# Shaping a minibinder for the Fic protein

The target is the cell filamentation protein Fic.

Target sequence: MASHINTDIIFYSSPNGNIRVEVLYENETFWLTQKRMAELFGVEVNTINYHLKEIFKSGELQEDRTIRKIRTTAEDGKKYLTSFYNLDAIIAVGYRVNSFQATQFRIWATAVLREFGIKGSK

Starting binder sequence: SELEKEVIEKIEEMEELIDEYQEKMKKAYKKWLKEKKKAKNPRKVSMEFFIKMLKSAQEFGAEFNKLAKKLKKLLKELKEERAKEAQ

The predicted pose of the binder on its target:
């Protein structure tokens, strides 16, 4: 049984106050759900899940040291087991999202240059 | 044309910026993995790295977006030039 440690829940707001992200601050780190990571990095949740699977498959991070499942109570009164990911997972995902976006620019740039060449060949 | 040359040069400039950023992040990320394994307080090491990562991403994004705005303008001008030449 994992020990229950004093937990502060900190709302993260964007600089202009328009976005609130629920975080779990514990043990000098903070934890996010996949949904909150998607909001942080500006990508879809399935992209976050894909990168997490790659991180664990490679052995870069150990799943049992990275994930905590915490029982949360929803507005309907039911309790749900929610997965939270520690800071190391957040970092590793962020690194991979950046690499993916760089690849997307290169694909786009190649298409632009090809279009340019097609028009120039008239 | 001179616009075609400017478009190519701008794309190359943006690709160089990405390459430099990716190389710096790759080295920093690998260093972080090593440092946290040896650290007495790995969580503090990860927090410090996370802050650095966000700051670096913000600085890169600002410079990249500046170049992207110039590229968008150049592409618009090139399309207008090509349409004029087709007459």
């Amino acid at each position: 049984m994992a020990s229950h440690i004093n937990t502060d829940i900190i709302f993260y707001s964007s600089p202009n106050g328009n976005i609130r992200v629920e975080v779990l601050y514990e043990n000098e780190t903070f934890w996010l759900t996949q949904k909150r990571m998607a909001e942080l990095f500006g990508v879809e949740v399935n992209t976050i899940n894909y990168h997490l699977k790659e991180i664990f498959k490679s052995g870069e991070l150990q799943e049992d040291r990275t994930i905590r499942k915490i029982r949360t109570t929803a507005e309907d009164g039911k309790k749900y087991l929610t997965s939270f990911y520690n800071l190391d997972a957040i970092i590793a995902v962020g690194y991979r999202v950046n690499s993916f976006q760089a690849t997307q620019f290169r694909i786009w740039a190649t298409a632009v240059l090809r279009e340019f060449g097609i028009k120039g060949s008239k | 044309s001179e616009l075609e040359k400017e478009v190519i040069e701008k794309i190359e400039e943006m690709e160089e910026l990405i390459d430099e950023y990716q190389e710096k992040m790759k080295k920093a990320y690998k260093k972080w993995l090593k440092e946290k394994k040896k650290a007495k307080n790995p969580r503090k090491v990860s927090m410090e790295f996370f802050i650095k990562m966000l700051k670096s991403a913000q600085e890169f994004g600002a410079e990249f977006n500046k170049l992207a705005k110039k590229l968008k303008k150049l592409l618009k001008e090139l399309k207008e030039e090509r349409a004029k030449e087709a007459q």

Every structure and every verdict on binding here comes from computation rather than experiment.

## Round 1

What effect does M25Q/L75D/K79D have on the binder's affinity for the target?

Result: Predicted affinity falls sharply, and the starting design remains the baseline.

In the binder's second helix, L75 rests against target W108 and V112, while K79 has no stable partner. M25, in the first helix, grazes target Y95. The variant cannot be placed reliably, so its contacts are unknown. A charged aspartate facing a hydrophobic patch is a likely cause, though the mutations are not tested separately.

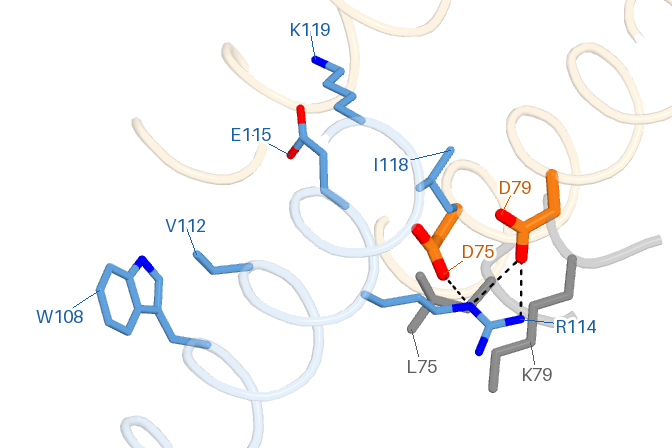
L75D/K79D near target W108 and V112, with old side chains in gray, new ones in orange and target residues in blue. In every panel, a dashed line is a polar contact in that particular model; only those that persist from model to model count as bonds in the text.

## Round 2

E15R: keep or toss, binding-wise?

Result: Either. Predicted binding is essentially unaffected, and the baseline stays.

Binder E15, in the first helix, only skims target F105, R106 and A109, and arginine finds no lasting contact. Reversing the charge probably matters little because the position is so loosely engaged.

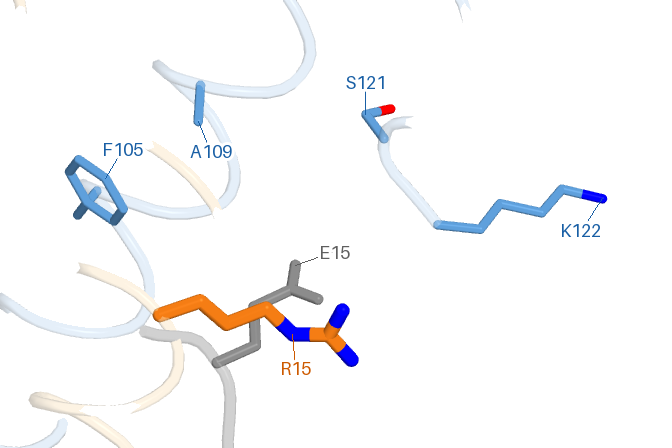
E15R with target F105, A109, S121 and K122.

## Round 3

How would you characterise the impact of Y21S/Y29K/L71Y on the bound state?

Result: The modelled bound state is greatly destabilised, and the mutations are dropped.

On the binder's first helix, Y21 hydrogen-bonds to target N98, while Y29 hydrogen-bonds to target E60 and lies against I91, A92 and Y95. On its second, L71 meets target W108. No dependable placement emerges for the variant. Removing both tyrosine rings plausibly costs packing and hydrogen bonds, although added bulk at position 71 may also hurt.

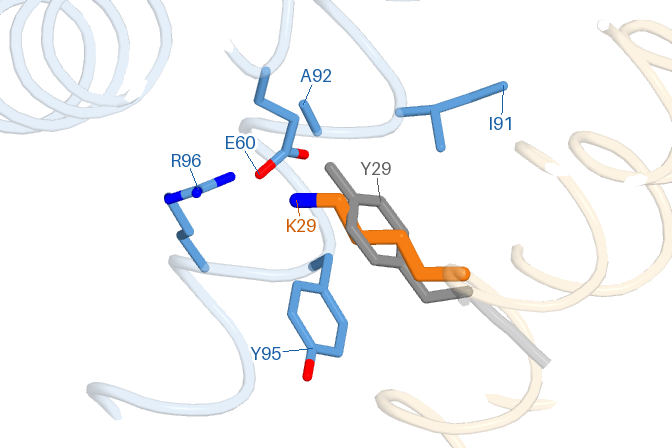
Y29K, laid onto the earlier design's pose, with target E60, I91, A92, Y95 and R96.

## Round 4

Does K26M/Y29W make this a better binder?

Result: No, it is predicted to be a worse one, so the baseline holds.

Both mutations lie in the first helix, where position 26 brushes target Y95 before and after. Tryptophan at 29 still meets target I91 and Y95 but loses A92 and E60. Elsewhere, binder Q22 loses its packing with target A102, and binder K36 and S46 lose contacts with target D88. Tryptophan lacks the hydroxyl that can bond to target E60, which may explain why a larger ring is no substitute.

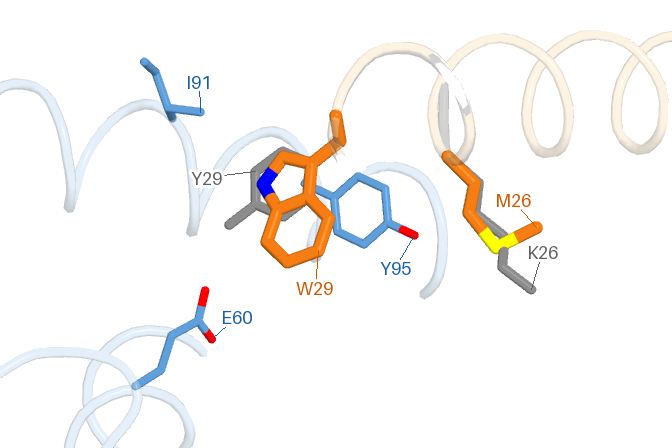
K26M/Y29W with target E60, I91 and Y95, the old binder laid onto the new pose.

## Round 5

How does Q22E affect affinity for the target?

Result: Predicted affinity increases, and this design becomes the baseline.

Like glutamine, glutamate at this first-helix position sits against target A102, but it adds a salt bridge to target R106. Binder Y29 also gains a hydrogen bond to target R96. The old and new side chains are nearly the same size, so the benefit probably comes from placing a negative charge beside the target's arginine.

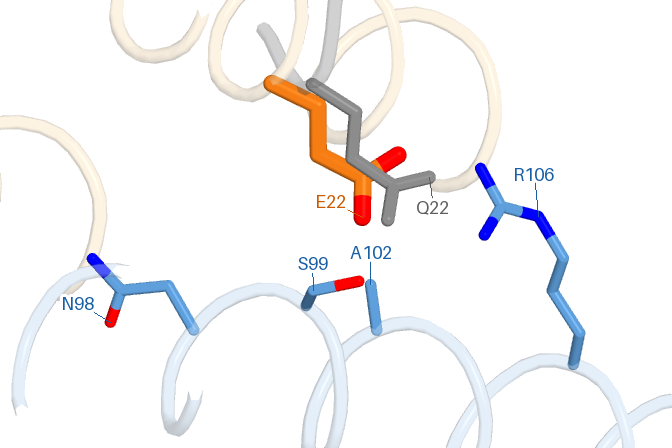
Q22E with target N98, S99, A102 and R106.

## Round 6

Would you keep or toss W32Y/R82K?

Result: Either would do. Computed binding is about the same, and the baseline is unchanged.

In the first helix, tyrosine at 32 retains target I91 and trades packing against target D88 for a hydrogen bond. In the second, lysine at 82 gives up arginine's hydrogen bond to the backbone of target F116. Binder M53 gains contacts while binder Y29 loses some, so the changes may simply cancel.

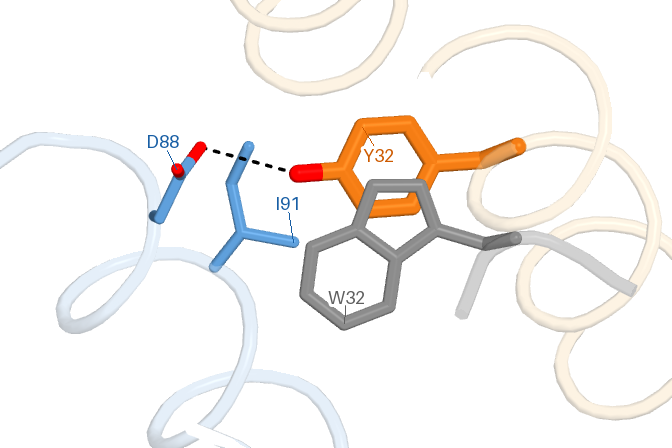
W32Y with target D88 and I91.

## Round 7

What does E12D/M14E/F50Y do to the bound state?

Result: The bound state is predicted to be destabilised, so the variant is set aside.

In the first helix, position 12 still grazes target S121 and position 14 still meets target F105. In the second, position 50 stays among target F30, L87, I90 and I91. Binder Y29 loses its bond to target R96, but that also happens harmlessly in round 6. The contacts explain little; burying a carboxylate or a hydroxyl against hydrophobic residues may be the cost.

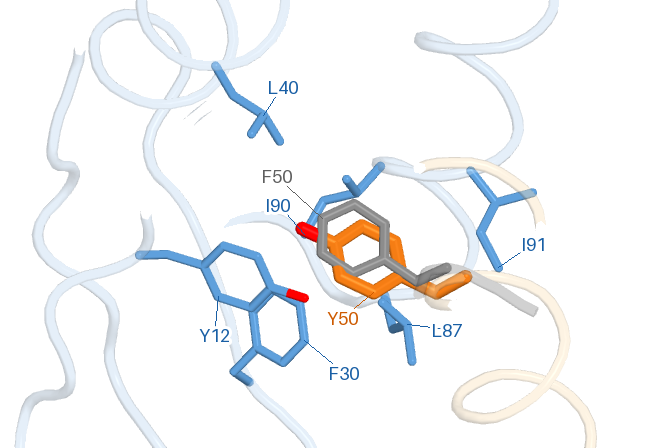
F50Y with target Y12, F30, L40, L87, I90 and I91.

## Round 8

Is the binder any better with R43A?

Result: No, it is predicted to be about the same, and the baseline keeps R43.

Early in the second helix, binder R43 leans on target N27 and hydrogen-bonds to its backbone. Alanine touches target E28 instead. That so much side chain can go suggests this contact contributes little.

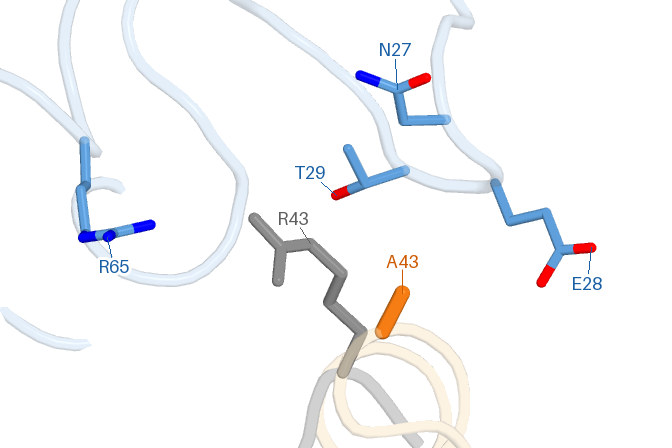
R43A with target N27, E28, T29 and R65.

## Round 9

What happens to affinity with I8K/I18L?

Result: Computed affinity increases, and both mutations join the baseline.

Both sit in the first helix. Lysine at 8 keeps target I118 and reaches G120, while leucine at 18 keeps target A102 and F105 and adds R106. Binder V7 and R82 gain packing with target I118 and F116 respectively, though binder Y21, Y29 and R43 lose contacts. A closer fit along this helix may be responsible, but neither mutation can take the credit alone.

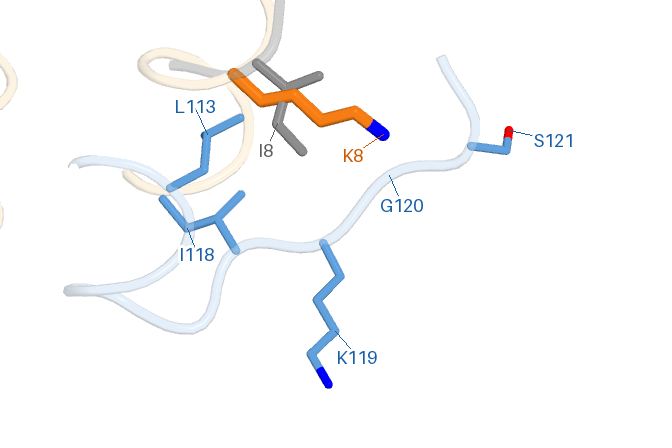
I8K with target L113, I118, K119, G120 and S121.

## Round 10

V7M/M47W: keep or toss?

Result: Either. Modelled binding hardly moves, and the baseline stands.

Position 7, in the first helix, switches from target I118 to V112 and F116, while binder L75 loses target V112. In the second helix, tryptophan at 47 keeps target F30 and L87 and exchanges T29 for Y25. The larger side chains seem to redistribute packing without improving it.

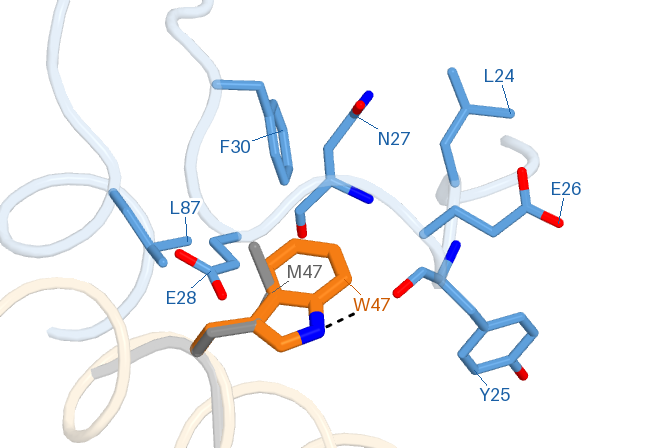
M47W with target Y25, F30, L87 and nearby residues, the old binder laid onto the new pose.

## Round 11

How would you describe the bound state after K26A/N41L?

Result: Its predicted stability is essentially unaltered, and neither mutation is carried forward.

Alanine at 26, in the first helix, skims target Y95 just as lysine does. In the loop between the binder's helices, leucine loses the hydrogen bond from N41 to target E28. Such a bond may be worth little when water can take its place.

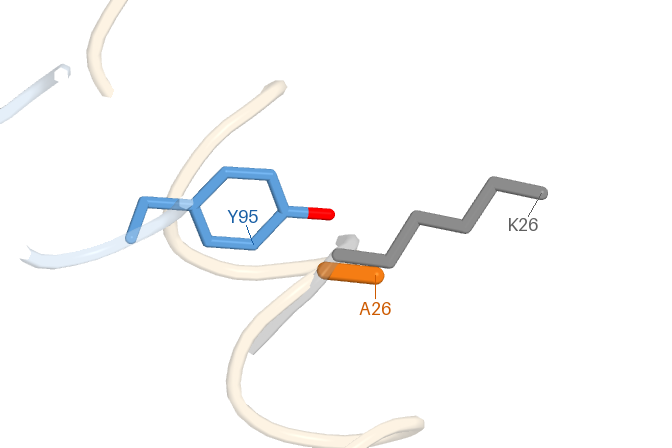
K26A with target Y95.

## Round 12

Does M25K/F64L improve this binder?

Result: No, it is predicted to be far worse, and the baseline stays.

Lysine at 25, in the first helix, engages target Y95 and N98, where methionine only grazes Y95. Leucine at 64, in the second, loses phenylalanine's contact with target F105. Some packing appears elsewhere, but the salt bridge from binder E22 to target R106 is among the losses. The missing aromatic contact, a partly buried lysine charge, or both could be to blame.

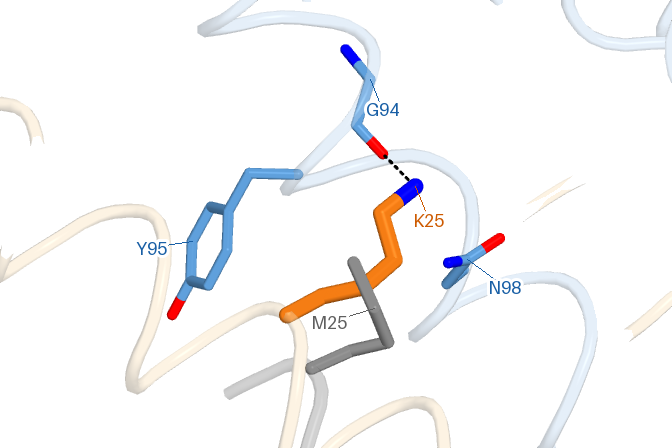
M25K with target G94, Y95 and N98.

## Round 13

How do you expect E22Q/M47I/R82K to affect affinity?

Result: Predicted affinity decreases, so the mutations are discarded.

In the first helix, glutamine at 22 reduces the salt bridge with target R106 to a hydrogen bond. In the second, isoleucine at 47 keeps target L87 but loses T29 and F30, and lysine at 82 touches target F116 without bonding to its backbone. Undoing the mutation from round 5 probably contributes, and thinner packing at 47 may add to the loss.

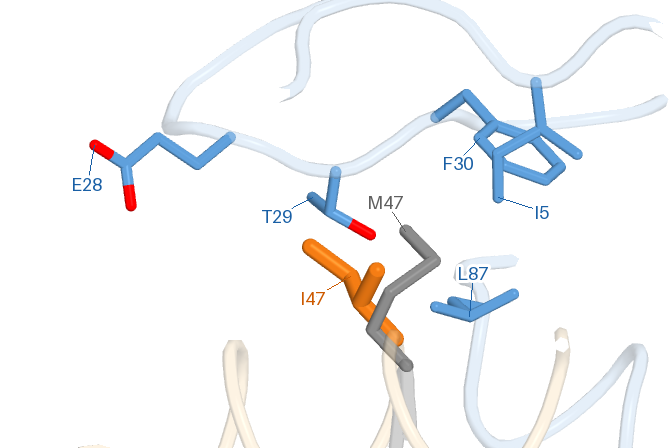
M47I with target I5, E28, T29, F30 and L87.

## Round 14

For binding, is L18P/K26E/Q58A one to keep or toss?

Result: Toss; predicted binding worsens greatly, and the baseline holds.

Proline at 18, within the first helix, retains target A102 but loses F105 and R106. Position 26 still brushes target Y95, and position 58, in the second helix, newly meets target Y12. The whole binder shifts, losing contacts with target E60 and D88. Proline is the natural suspect, since it lacks the backbone NH that a helix uses for hydrogen bonding.

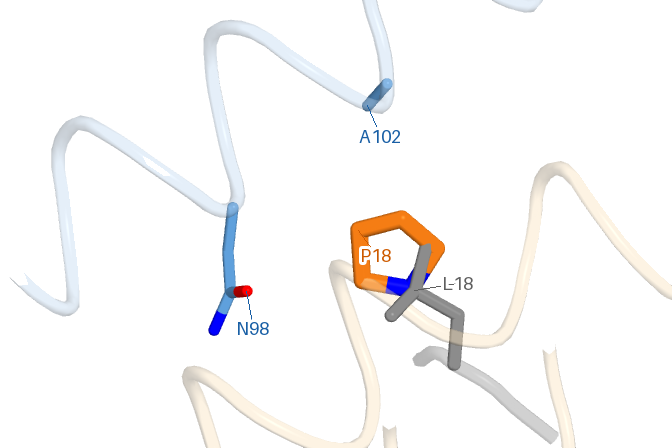
L18P with target N98 and A102, the old binder laid onto the new pose.

## Round 15

What is the impact of K26E/L54M/A57R on the bound state?

Result: The modelled bound state is stabilised, and all three mutations enter the baseline.

In the second helix, binder L54 and A57 have no stable partners. Methionine at 54 now lies against target L40 and F41, while arginine at 57 rests on F41 and hydrogen-bonds to its backbone. Binder M53 joins them at target F41, and binder Y21 regains packing with target N98. Position 26, in the first helix, still only grazes target Y95. The gain therefore plausibly comes from longer side chains reaching an underused patch, though no mutation is isolated.

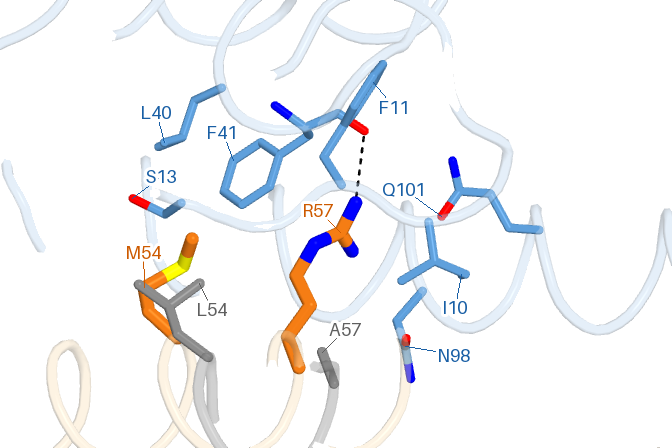
L54M/A57R with target L40, F41 and surrounding residues.

## Round 16

Does R43N/S56A give a better binder?

Result: No, the prediction is much the same, and the baseline is retained.

Both positions belong to the second helix. Asparagine at 43 keeps arginine's contact with target T29 and adds a hydrogen bond to the backbone of target N27. Position 56 has no lasting contact either way. As in round 8, that backbone bond appears to count for little.

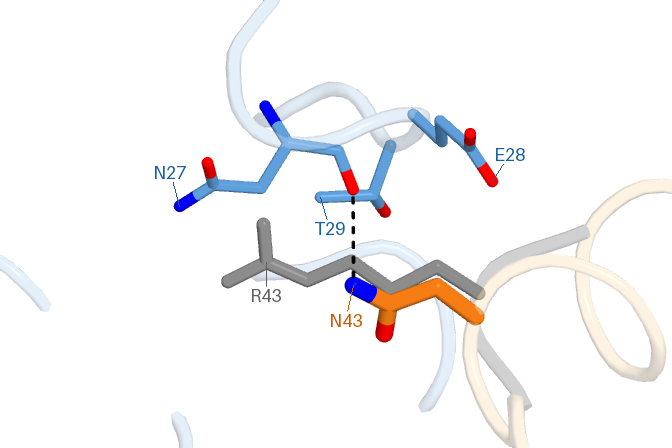
R43N with target N27, E28 and T29.

## Round 17

How would you evaluate the effect of M25Q/R43N/R82Q on affinity?

Result: There is no discernible effect on predicted affinity, so the baseline stays.

Glutamine at 25, in the first helix, lies against target Y95 as methionine now does. In the second helix, asparagine at 43 behaves as in round 16, and glutamine at 82 keeps the backbone bond to target F116 while losing the packing. Tolerance of M25Q here points toward the aspartates as the trouble in round 1.

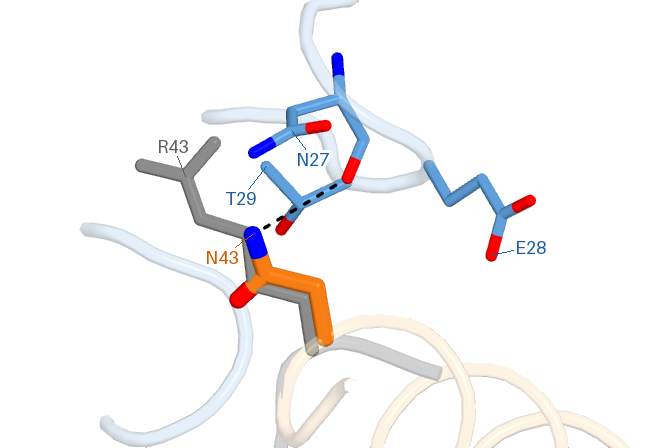
R43N beside target N27, E28 and T29.

## Round 18

E12D: keep or toss, as far as binding goes?

Result: Either. Binding is expected to be about the same, and the baseline keeps E12.

Shortening this first-helix side chain merely moves a glancing contact from target G120 to S121. This suggests that the loss in round 7 comes from M14E, F50Y or both.

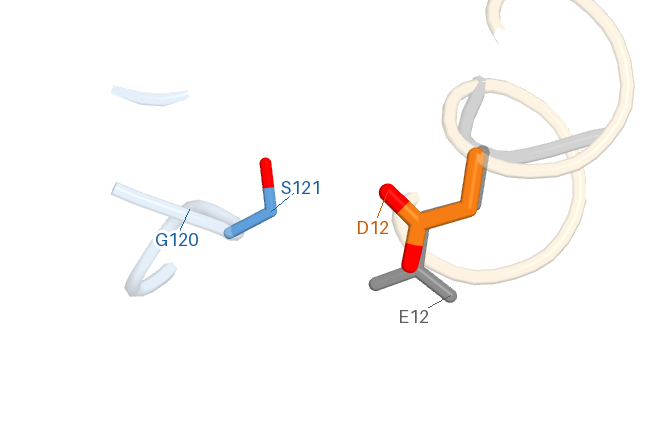
E12D with target G120 and S121.

## The best design

The best design carries I8K/I18L/Q22E/K26E/L54M/A57R, from rounds 5, 9 and 15. It is predicted to bind far better than the starting design, and its interface is modelled with confidence.

Final sequence: SELEKEVKEKIEEMEELLDEYEEKMEKAYKKWLKEKKKAKNPRKVSMEFFIKMMKSRQEFGAEFNKLAKKLKKLLKELKEERAKEAQ

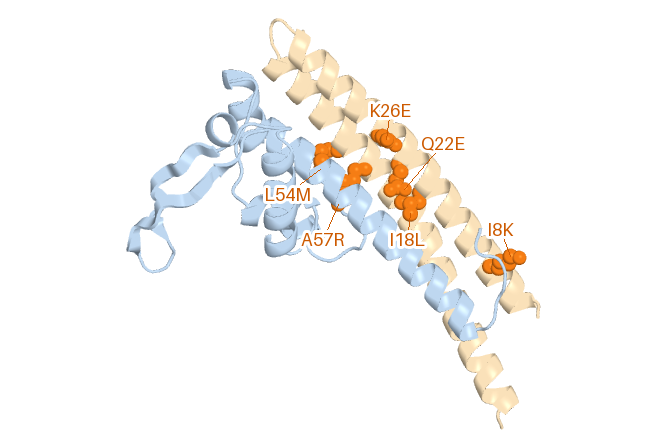
The whole final complex, with the target in pale blue, the binder in pale orange and side chains that differ from the start as orange spheres.

## What does Fic want from a binder?

The predictions favor broad hydrophobic packing from both helices. Binder M47, F49 and F50 cover the target surface around F30, L87 and I91. Binder M14, L18 and F64 meet target F105, and binder L71, L75 and L78 cover target W108, V112 and F116. Long side chains at binder positions 54 and 57 appear to help by extending the interface over target L40 and F41.

Around this core, they favor matched polar groups: glutamate at binder position 22, joining binder D19 at target R106, and probably tyrosine at 29, which both packs and bonds to target E60. Binder positions 12, 15, 26, 41, 43 and 82 look more forgiving.

The predictions argue against charged or polar groups at binder positions 14, 50 and 75, losing the rings at 21, 29 and 64, and proline within a helix. These warnings come from combined mutations, so each is an inference.